# Mutating a minibinder against a Clostridium LytTR family response regulator

The target is a LytTR family response regulator from Clostridium, or possibly one domain of it.

Target sequence: MKDERIYILNPDEISFFYSEKGKVFAQTHNLIYEIKEKLYKLEENLKGTSFVRISKSAIANVDKIKNLEILFNRNMCINFFDGKQEYISRRYMKKIREYLNIGGK

Starting binder: SKKLERLYRRLRKAVRRILREYADSGNPRIEELKKAFEKVEENKDKMSVEEAVTALTRIFIRLLAATP

This is the structural model for those sequences.
Amino acid sequence: MKDERIYILNPDEISFFYSEKGKVFAQTHNLIYEIKEKLYKLEENLKGTSFVRISKSAIANVDKIKNLEILFNRNMCINFFDGKQEYISRRYMKKIREYLNIGGK
Amino acid sequence: SKKLERLYRRLRKAVRRILREYADSGNPRIEELKKAFEKVEENKDKMSVEEAVTALTRIFIRLLAATP
């Protein structure tokens, strides 16, 4: 069995995983690495860690989160301490908006 | 800033609401996050608004992941 991709990347260096055009990537401070694994499998393997599924297309490292930002069009993004952002569409963040009393409730 | 202070207040209300809704769940993750929230509240005077928003954002996201 080969786990070199996970072995090479220290999870503490990863801000978030995301999917794009059927591929999965890990965002770090400096570089983006392709991960030969599906998001749902990563979510399973990272259960109990600082990584949390935040949308259909993204898993965030909560320990790298700086804050949430409410955008002009009522969408939200997560700001990370490395300056990177992950966009959250209104559709997947309904529960978050309801608790934060955002978006016409 | 005014935006961060509003976000702080919204996050605080949201965290308190989830903790209240799941107070008797017996879920150890909820109890851990309740203690984390209490620490933020106890140390609020020693934190900048930015630091408080960061801490509450992380607690909020973890609470959402730990609840149905």
């Amino acid at each position: 069995m080969k786990d070199e991709r996970i072995y090479i990347l220290n999870p503490d260096e990863i801000s978030f995983f995301y999917s794009e055009k059927g591929k999965v990537f890990a965002q770090t401070h400096n570089l983006i690495y392709e991960i030969k694994e599906k998001l749902y499998k990563l979510e399973e393997n990272l259960k109990g860690t600082s990584f949390v599924r935040i949308s259909k297309s993204a898993i965030a490292n909560v320990d790298k989160i700086k804050n949430l930002e409410i955008l002009f069009n009522r969408n939200m993004c997560i700001n990370f301490f490395d300056g990177k952002q992950e966009y959250i569409s209104r559709r997947y963040m309904k529960k978050i908006r309801e608790y934060l009393n955002i978006g016409g409730k | 800033s005014k935006k961060l202070e509003r976000l702080y207040r919204r996050l605080r209300k949201a965290v308190r609401r989830i903790l209240r809704e799941y107070a008797d769940s017996g879920n150890p993750r909820i109890e851990e996050l309740k203690k984390a929230f209490e620490k933020v509240e106890e140390n609020k005077d020693k934190m900048s608004v930015e630091e408080a928003v960061t801490a509450l954002t992380r607690i909020f996201i973890r609470l959402l992941a730990a609840t149905p």

All structures and outcomes here are computed, with each mutant judged by a predicted interface score rather than an experiment.

## Helix 3 and the target's Val62 to Leu68 stretch

The first mutant combines Ile18→Leu and Thr57→Leu. In the binder, Ile18 on helix 1 rests against target Tyr99, and Thr57 on helix 3 against target Asn67 and Leu68. The pair ranks far lower than the start, which remains the running best. Leu18 still meets Tyr99, while Leu57 touches target Ile65 and Asn67. Both mutations remove a branch near the backbone, so shape may matter, but neither can be blamed alone.

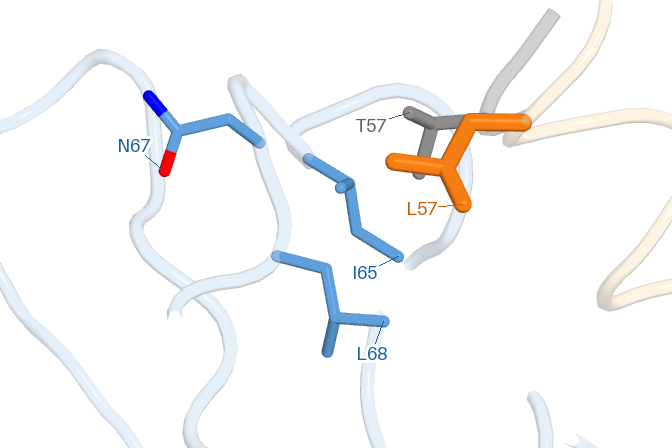
Thr57→Leu beside target Ile65, Asn67 and Leu68, with the old side chain gray, the new one orange and target residues blue. Only one of the repeated predictions is pictured each time, with dashes for its possible hydrogen bonds; only those that persist from model to model count as bonds in the text.

Arg58→Gln changes a helix 3 residue that lies against target Val62 and Asp63 and hydrogen-bonds to their backbone and that of Ile65. The mutation is predicted to improve binding and is carried forward. Gln58 keeps the bonds to Val62 and Ile65. Backbone groups need no charged partner, so a shorter, neutral amide may serve them with less flexibility to give up.

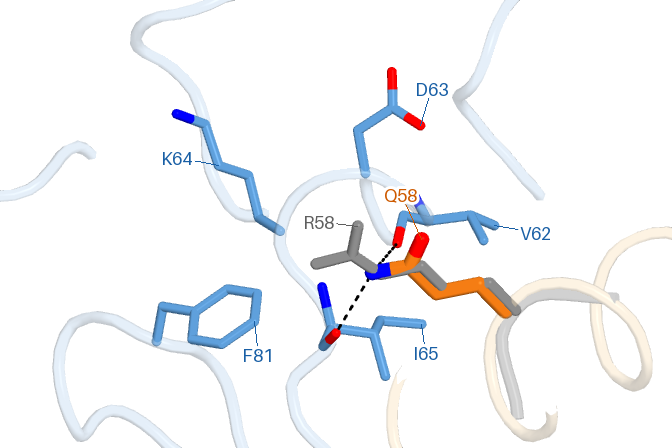
Arg58→Gln among target Val62, Asp63, Lys64, Ile65 and Phe81.

## Helix 1 and the contact with target Phe81

The next mutant carries Arg10→Leu, Ala14→Gly, Arg17→Lys and Thr54→Pro. On helix 1, Arg10 bonds to the backbone of target Asn101, Arg17 to that of Glu98, and both Ala14 and Arg17 touch target Tyr99. On helix 3, Thr54 bonds to the backbone of target Lys66 and leans on Lys66 and Phe81.

This combination ranks higher and becomes the running best. Lys17 preserves its predecessor's contacts, Leu10 and Gly14 only graze the target, and Pro54 keeps the packing without the hydrogen bond. Binder Leu11 loses its packing on target Leu100, and Gln58 its bond to target Val62, while Thr57 gains target Ile65. Proline may steady the early part of helix 3, but the contacts do not explain the gain.

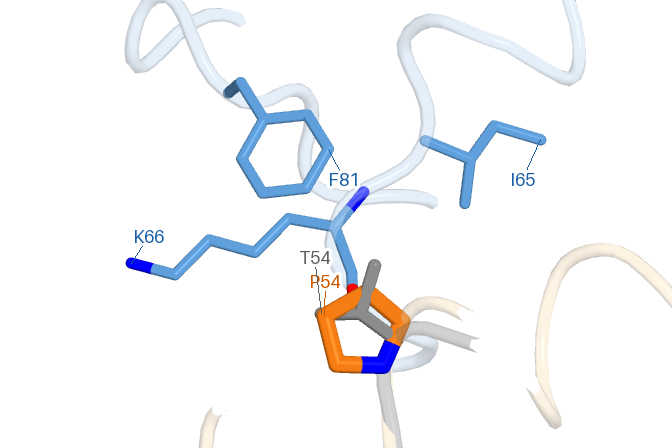
Thr54→Pro beside target Ile65, Lys66 and Phe81.

Pro54→Met alone replaces the ring that sits against target Lys66 and Phe81. By the score, the mutant is far inferior. Met54 touches the same two residues, so the likely difference is that this spot favors a compact, constrained residue over a long, flexible one.

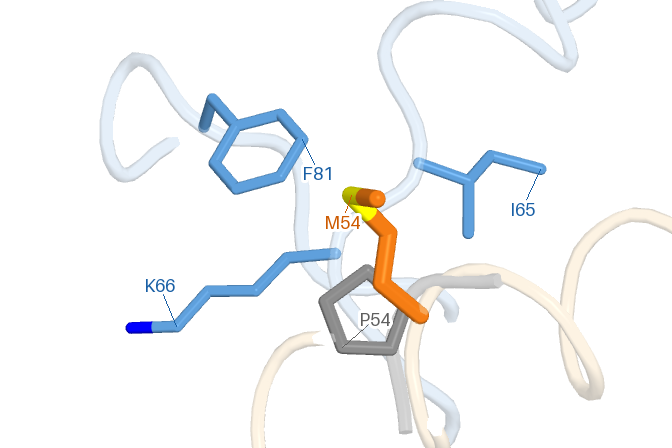
Pro54→Met with target Ile65, Lys66 and Phe81.

Leu7→Met alters a helix 1 residue that just brushes target Asn67 and Leu68. The ranking is essentially unchanged, and leucine stays. Met7 skims target Leu68 and Ile70, suggesting that both side chains are too peripheral to contribute much.

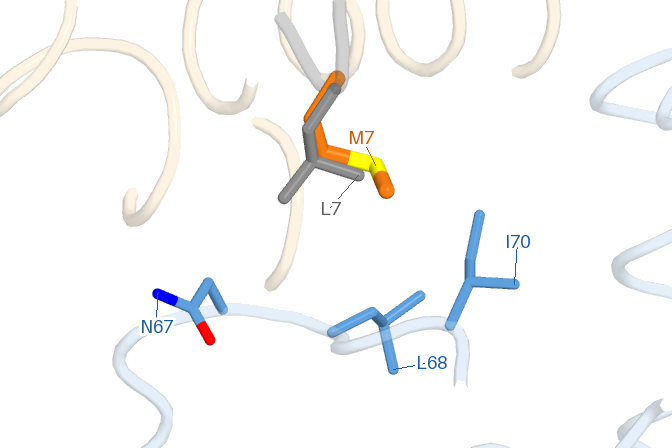
Leu7→Met near target Asn67, Leu68 and Ile70.

Leu7→Tyr, Lys17→Val, Ile18→Leu and Val53→His come together. Binder Leu7 is at the rim, Lys17 and Ile18 contact target Tyr99, Lys17 also bonds to the Glu98 backbone, and Val53 on helix 3 meets target Asn67. The mutant ranks lower. Those Tyr99 and Asn67 contacts survive, but valine cannot make lysine's side-chain hydrogen bond. Binder Thr57 also loses target Ile65, and Leu64 loses target Tyr99. Any of these losses could contribute.

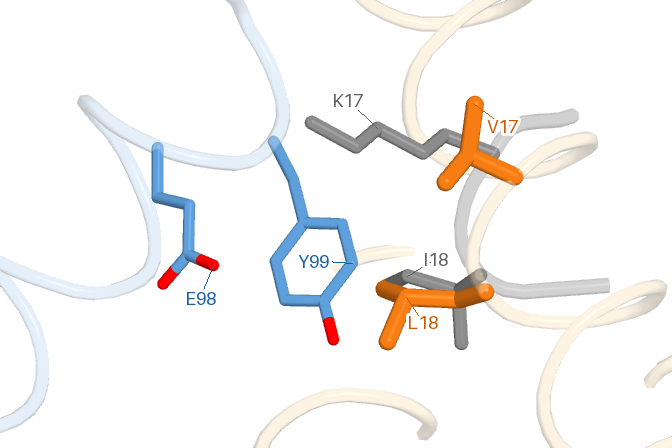
Lys17→Val and Ile18→Leu beside target Glu98 and Tyr99.

## The hydrophobic center and its rim

Another mutant joins Leu4→Phe, Tyr22→Phe, Arg62→Ile and Leu64→Gly. Leu4 and Tyr22 on helix 1 hardly reach the target. On helix 3, Arg62 forms a salt bridge with target Asp63, and Leu64 nestles against target Lys95, Ile96 and Tyr99. The set is predicted to impair binding greatly, and the binder can no longer be placed reliably. Removing the bridge's positive charge is a plausible cause, as is trading a packing side chain for helix-weakening glycine.

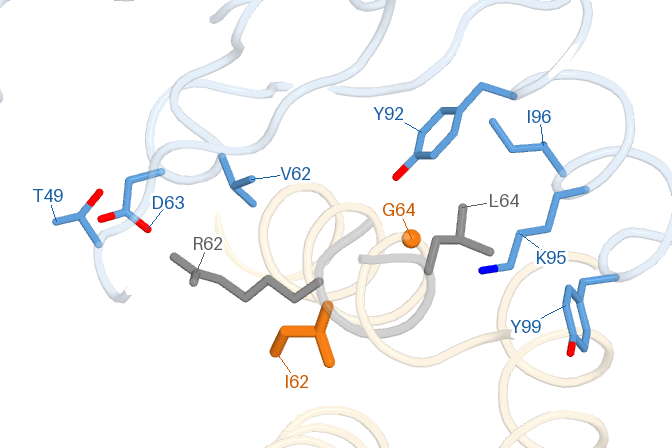
Leu64→Gly and Arg62→Ile laid onto the running best's pose, near target Val62, Asp63, Lys95, Ile96 and Tyr99.

Arg6→Tyr, Leu11→Arg, Glu21→Met and Pro68→Thr span helix 1 and the binder's tail. Arg6 grazes target Ile70, and Leu11 target Leu68 and Leu100. Glu21 hydrogen-bonds to target Tyr99, and Pro68 makes a backbone bond with target Lys95. The result ranks far lower, with no dependable model of the complex. Arg11 would bring charge near hydrophobic residues and Met21 would give up a polar contact, though their effects cannot be separated from the rest.

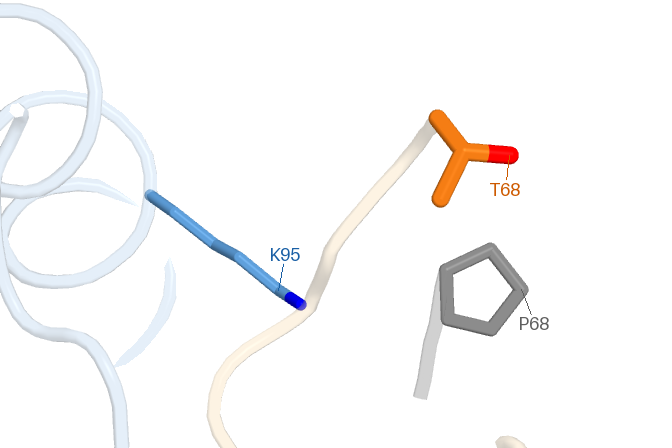
Pro68→Thr overlaid on the running best's pose, beside target Lys95.

Leu7→Asn puts a small polar group where leucine lightly touches target Asn67 and Leu68. Predicted binding stays about level, so the mutation is not kept. Asn7 has no consistent partner, while binder Ile61 and Leu64 pick up target Leu68 and Tyr92, respectively. As with methionine, position 7 appears to matter little.

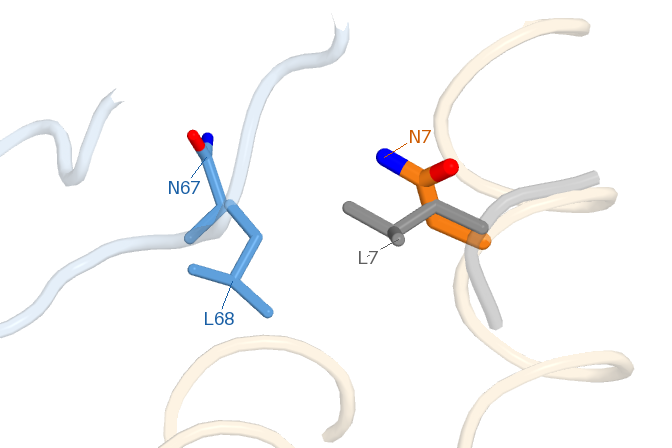
Leu7→Asn near target Asn67 and Leu68.

Next are Phe60→Leu, Ile61→Arg, Leu64→Glu and Pro68→Glu. Phe60 on helix 3 sits among target Leu68, Ile96, Tyr99 and Leu100, with Ile61 against target Ile65. Leu64 covers target Lys95, Ile96 and Tyr99, and Pro68 bonds to Lys95. The score puts this mutant far below the running best, and its placement is uncertain. Shrinking the aromatic residue while adding charges probably suits this largely nonpolar patch poorly, since charged groups are costly to take out of water.

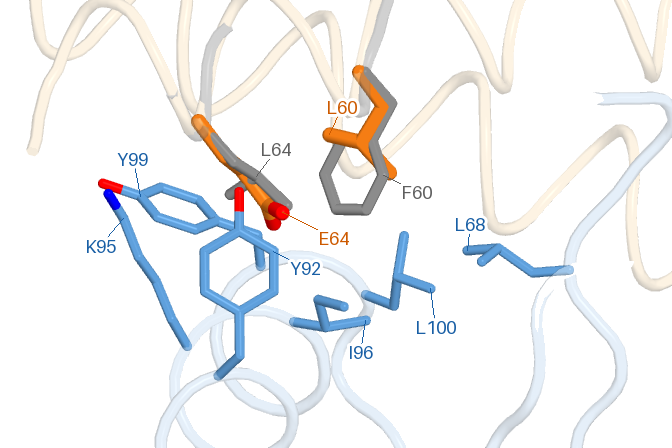
Leu64→Glu and Phe60→Leu laid onto the running best's pose, among target Leu68, Tyr92, Lys95, Ile96, Tyr99 and Leu100.

Leu11→Tyr, Tyr22→Arg, Val53→Lys and Ile61→Ser affect both contacting helices. Binder Leu11 and Tyr22 make only glancing contacts, whereas Val53 meets target Asn67 and Ile61 meets target Ile65. Binding is predicted to be severely impaired. No trustworthy pose emerges, so explanations are tentative: serine may leave a gap in the hydrophobic packing, or Tyr11 may crowd its surroundings.

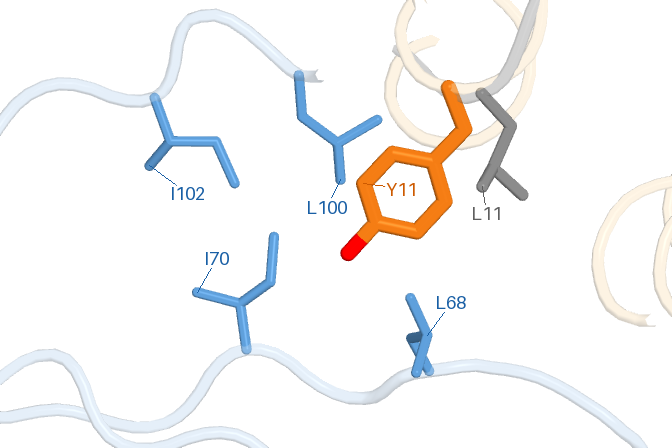
Leu11→Tyr overlaid on the running best's pose, near target Leu68, Ile70, Leu100 and Ile102.

## Around target Ile65 and Tyr99

Leu7→Met returns, now with Thr57→Leu. Binder Leu7 is marginal to the interface, and Thr57 lies against target Ile65 and Asn67. The pair is inferior by the score. Leu57 adds a contact with target Leu68 just as binder Phe60 loses it, although Leu11 regains target Leu100. Because Leu7→Met alone is neutral, Leu57 is the likelier cause, perhaps by intruding on space that Phe60 uses.

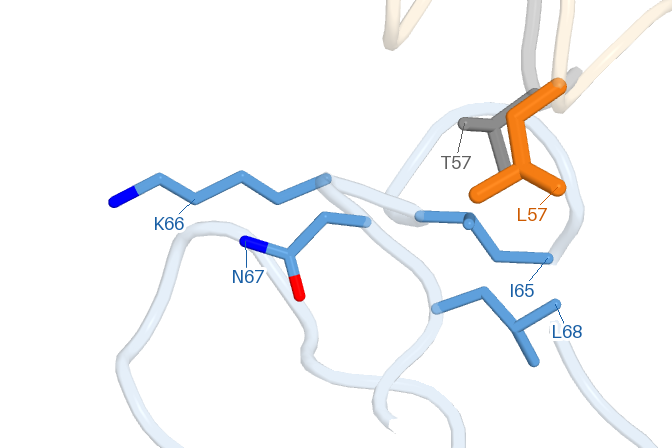
Thr57→Leu beside target Ile65, Lys66, Asn67 and Leu68.

Gln58→Tyr replaces the amide that contacts target Val62 and Asp63 and bonds to the Ile65 backbone. This single mutation ranks far lower and leaves the binding pose unresolved. Tyrosine can hydrogen-bond too, but its bulky ring probably cannot present the hydroxyl to a backbone that flexible glutamine and arginine both reach.

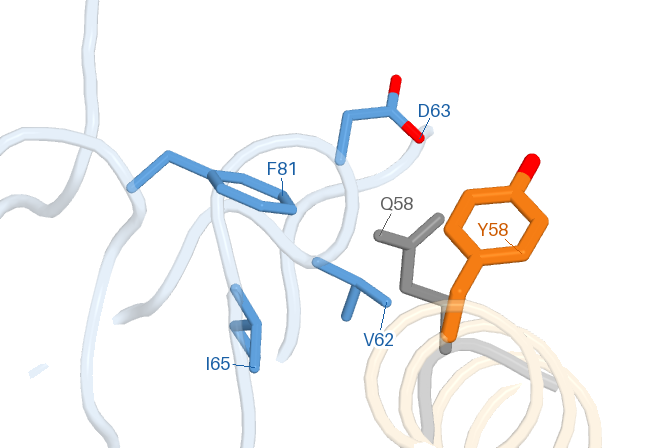
Gln58→Tyr with target Val62, Asp63, Ile65 and Phe81.

Ile18→Met and Glu21→Phe change two helix 1 partners of target Tyr99, one packing against it and the other hydrogen-bonding to it. The mutant roughly ties with the running best and is not adopted. Met18 maintains the packing, Phe21 scarcely reaches the ring, and binder Leu64 shifts from target Tyr99 to Tyr92. The Glu21 bond thus seems dispensable, at least alongside Met18.

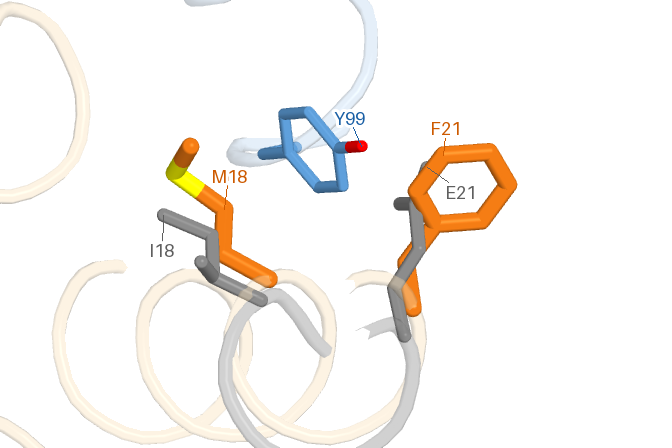
Ile18→Met and Glu21→Phe around target Tyr99.

Thr57→Tyr and Gln58→Leu alter neighbors that both engage target Ile65, through packing and a bond to its backbone, respectively. Together they are predicted to impair binding. The binder takes a different pose, with Tyr57 against target Leu68, Met76 and Tyr92 and bonded to the Tyr92 backbone, and Leu58 against target Ile65 and Leu68. These new contacts apparently fail to make up for the original arrangement, including glutamine's hydrogen bond.

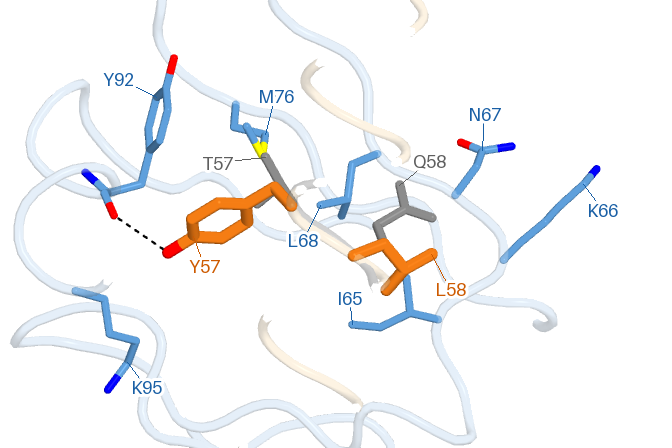
Thr57→Tyr and Gln58→Leu, with the old binder laid onto the new pose, near target Ile65, Leu68, Met76 and Tyr92.

## The binder's tail and the end of helix 3

Leu4→Glu and Pro68→Ile lie at opposite ends of the binder. Leu4 brushes target Asn67, and Pro68 makes its backbone bond with target Lys95. The mutant is superior by the score, and both mutations enter the running best. Glu4 has no stable contact, whereas Ile68 forms a backbone bond with target Arg91 and lies against Arg91, Tyr92 and Lys95. Binder Leu64 gains Tyr92, though it and Thr67 lose their bonds to Lys95. Isoleucine plausibly suits the aromatic ring and the nonpolar stems of the basic residues, but Glu4 may also contribute.

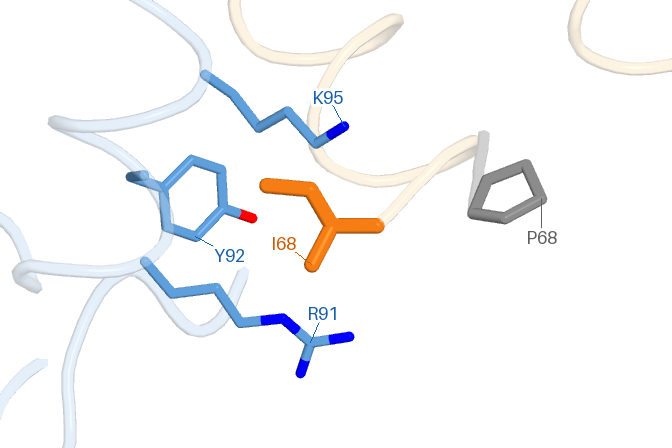
Pro68→Ile beside target Arg91, Tyr92 and Lys95.

Ile61→Met and Leu64→Tyr change the residue touching target Ile65 and the one touching target Tyr92, Ile96 and Tyr99. The pair ranks far lower. Met61 moves to target Val62, Leu68 and Ile96, and Tyr64 trades target Tyr92 for Lys95. Some contacts appear elsewhere, but binder Ile68 loses its packing on Arg91 and Tyr92, which suggests that the reshaped center displaces the tail.

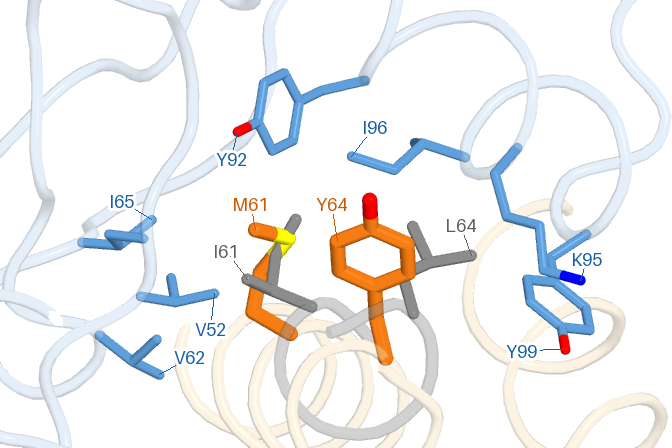
Leu64→Tyr and Ile61→Met among target Val62, Ile65, Tyr92, Lys95, Ile96 and Tyr99.

Arg62→Trp is paired with Ala65→Phe. Binder Arg62 rests on target Ser50 and Val62 while bridging to Asp63, and Ala65 faces target Val52. The prediction is for much weaker binding. Both rings find partners, with Phe65 reaching target Val52, Ile54 and Tyr92, but the salt bridge is gone. Binder Leu10, Leu64 and Ile68 also lose packing on target Leu100, Tyr92 and Arg91, respectively, so the added bulk may wedge the surfaces apart.

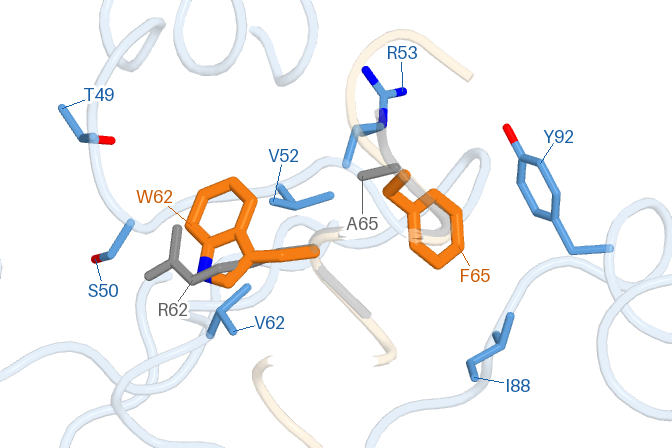
Arg62→Trp and Ala65→Phe near target Ser50, Val52, Val62 and Tyr92.

Glu21→Lys, Val53→Leu, Phe60→Trp and Ala65→Pro form another mutant. Binder Glu21 bonds to target Tyr99, Val53 skims target Lys66 and Asn67, Phe60 occupies the hydrophobic center, and Ala65 touches target Val52. The set scores as far inferior, and no reliable complex is predicted. Tryptophan may overfill the center and proline late in helix 3 may distort it, though neither is tested alone.

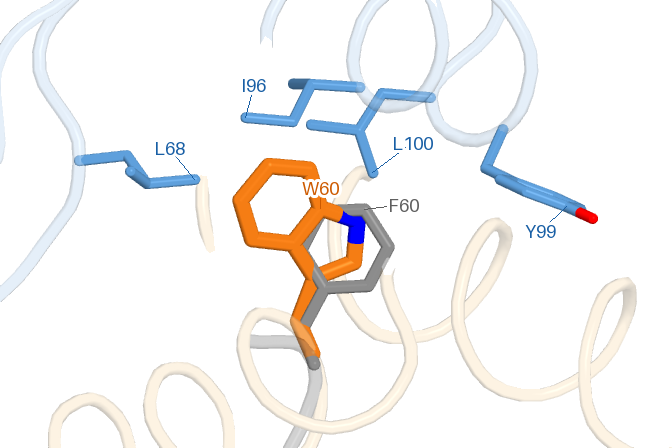
Phe60→Trp laid onto the running best's pose, among target Leu68, Ile96, Tyr99 and Leu100.

## The whole interface

The best design overall carries Leu4→Glu, Arg10→Leu, Ala14→Gly, Arg17→Lys, Thr54→Pro, Arg58→Gln and Pro68→Ile. It ranks far higher than the start, and its interface is predicted with confidence.

Final binder: SKKEERLYRLLRKGVRKILREYADSGNPRIEELKKAFEKVEENKDKMSVEEAVPALTQIFIRLLAATI

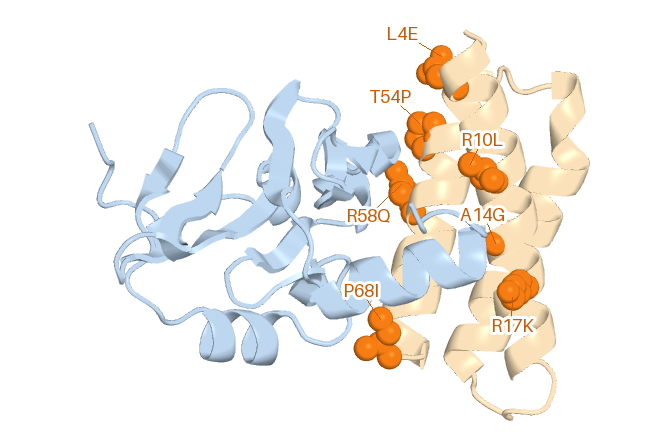
The final complex, with the target pale blue, the binder pale orange and side chains that differ from the start as orange spheres.

The predictions favor a binder whose helix 3 presents a closely fitted hydrophobic face: Phe60 among target Leu68, Ile96, Tyr99 and Leu100, aliphatic Ile61 and Leu64 beside it, and small Ala65 against target Val52. These preferences come from combined mutations. Single mutations give firmer support for compact Pro54 against target Lys66 and Phe81, and for slim, polar Gln58 at the target's Ile65 backbone.

Around that face, the favored design keeps small Thr57, positive Arg62 opposite target Asp63, and hydrophobic Ile68 against target Arg91, Tyr92 and Lys95. Helix 1 sets Leu10 on target Leu100 and Ile102 and surrounds target Tyr99 with Lys17, Ile18 and Glu21, with some tolerance at positions 7, 18 and 21. The predictions disfavor bulky residues at binder positions 54, 57 and 58, and combinations that remove the salt bridge or put charges, larger rings or helix breakers into the hydrophobic face. They appear to reward fit more than added contact.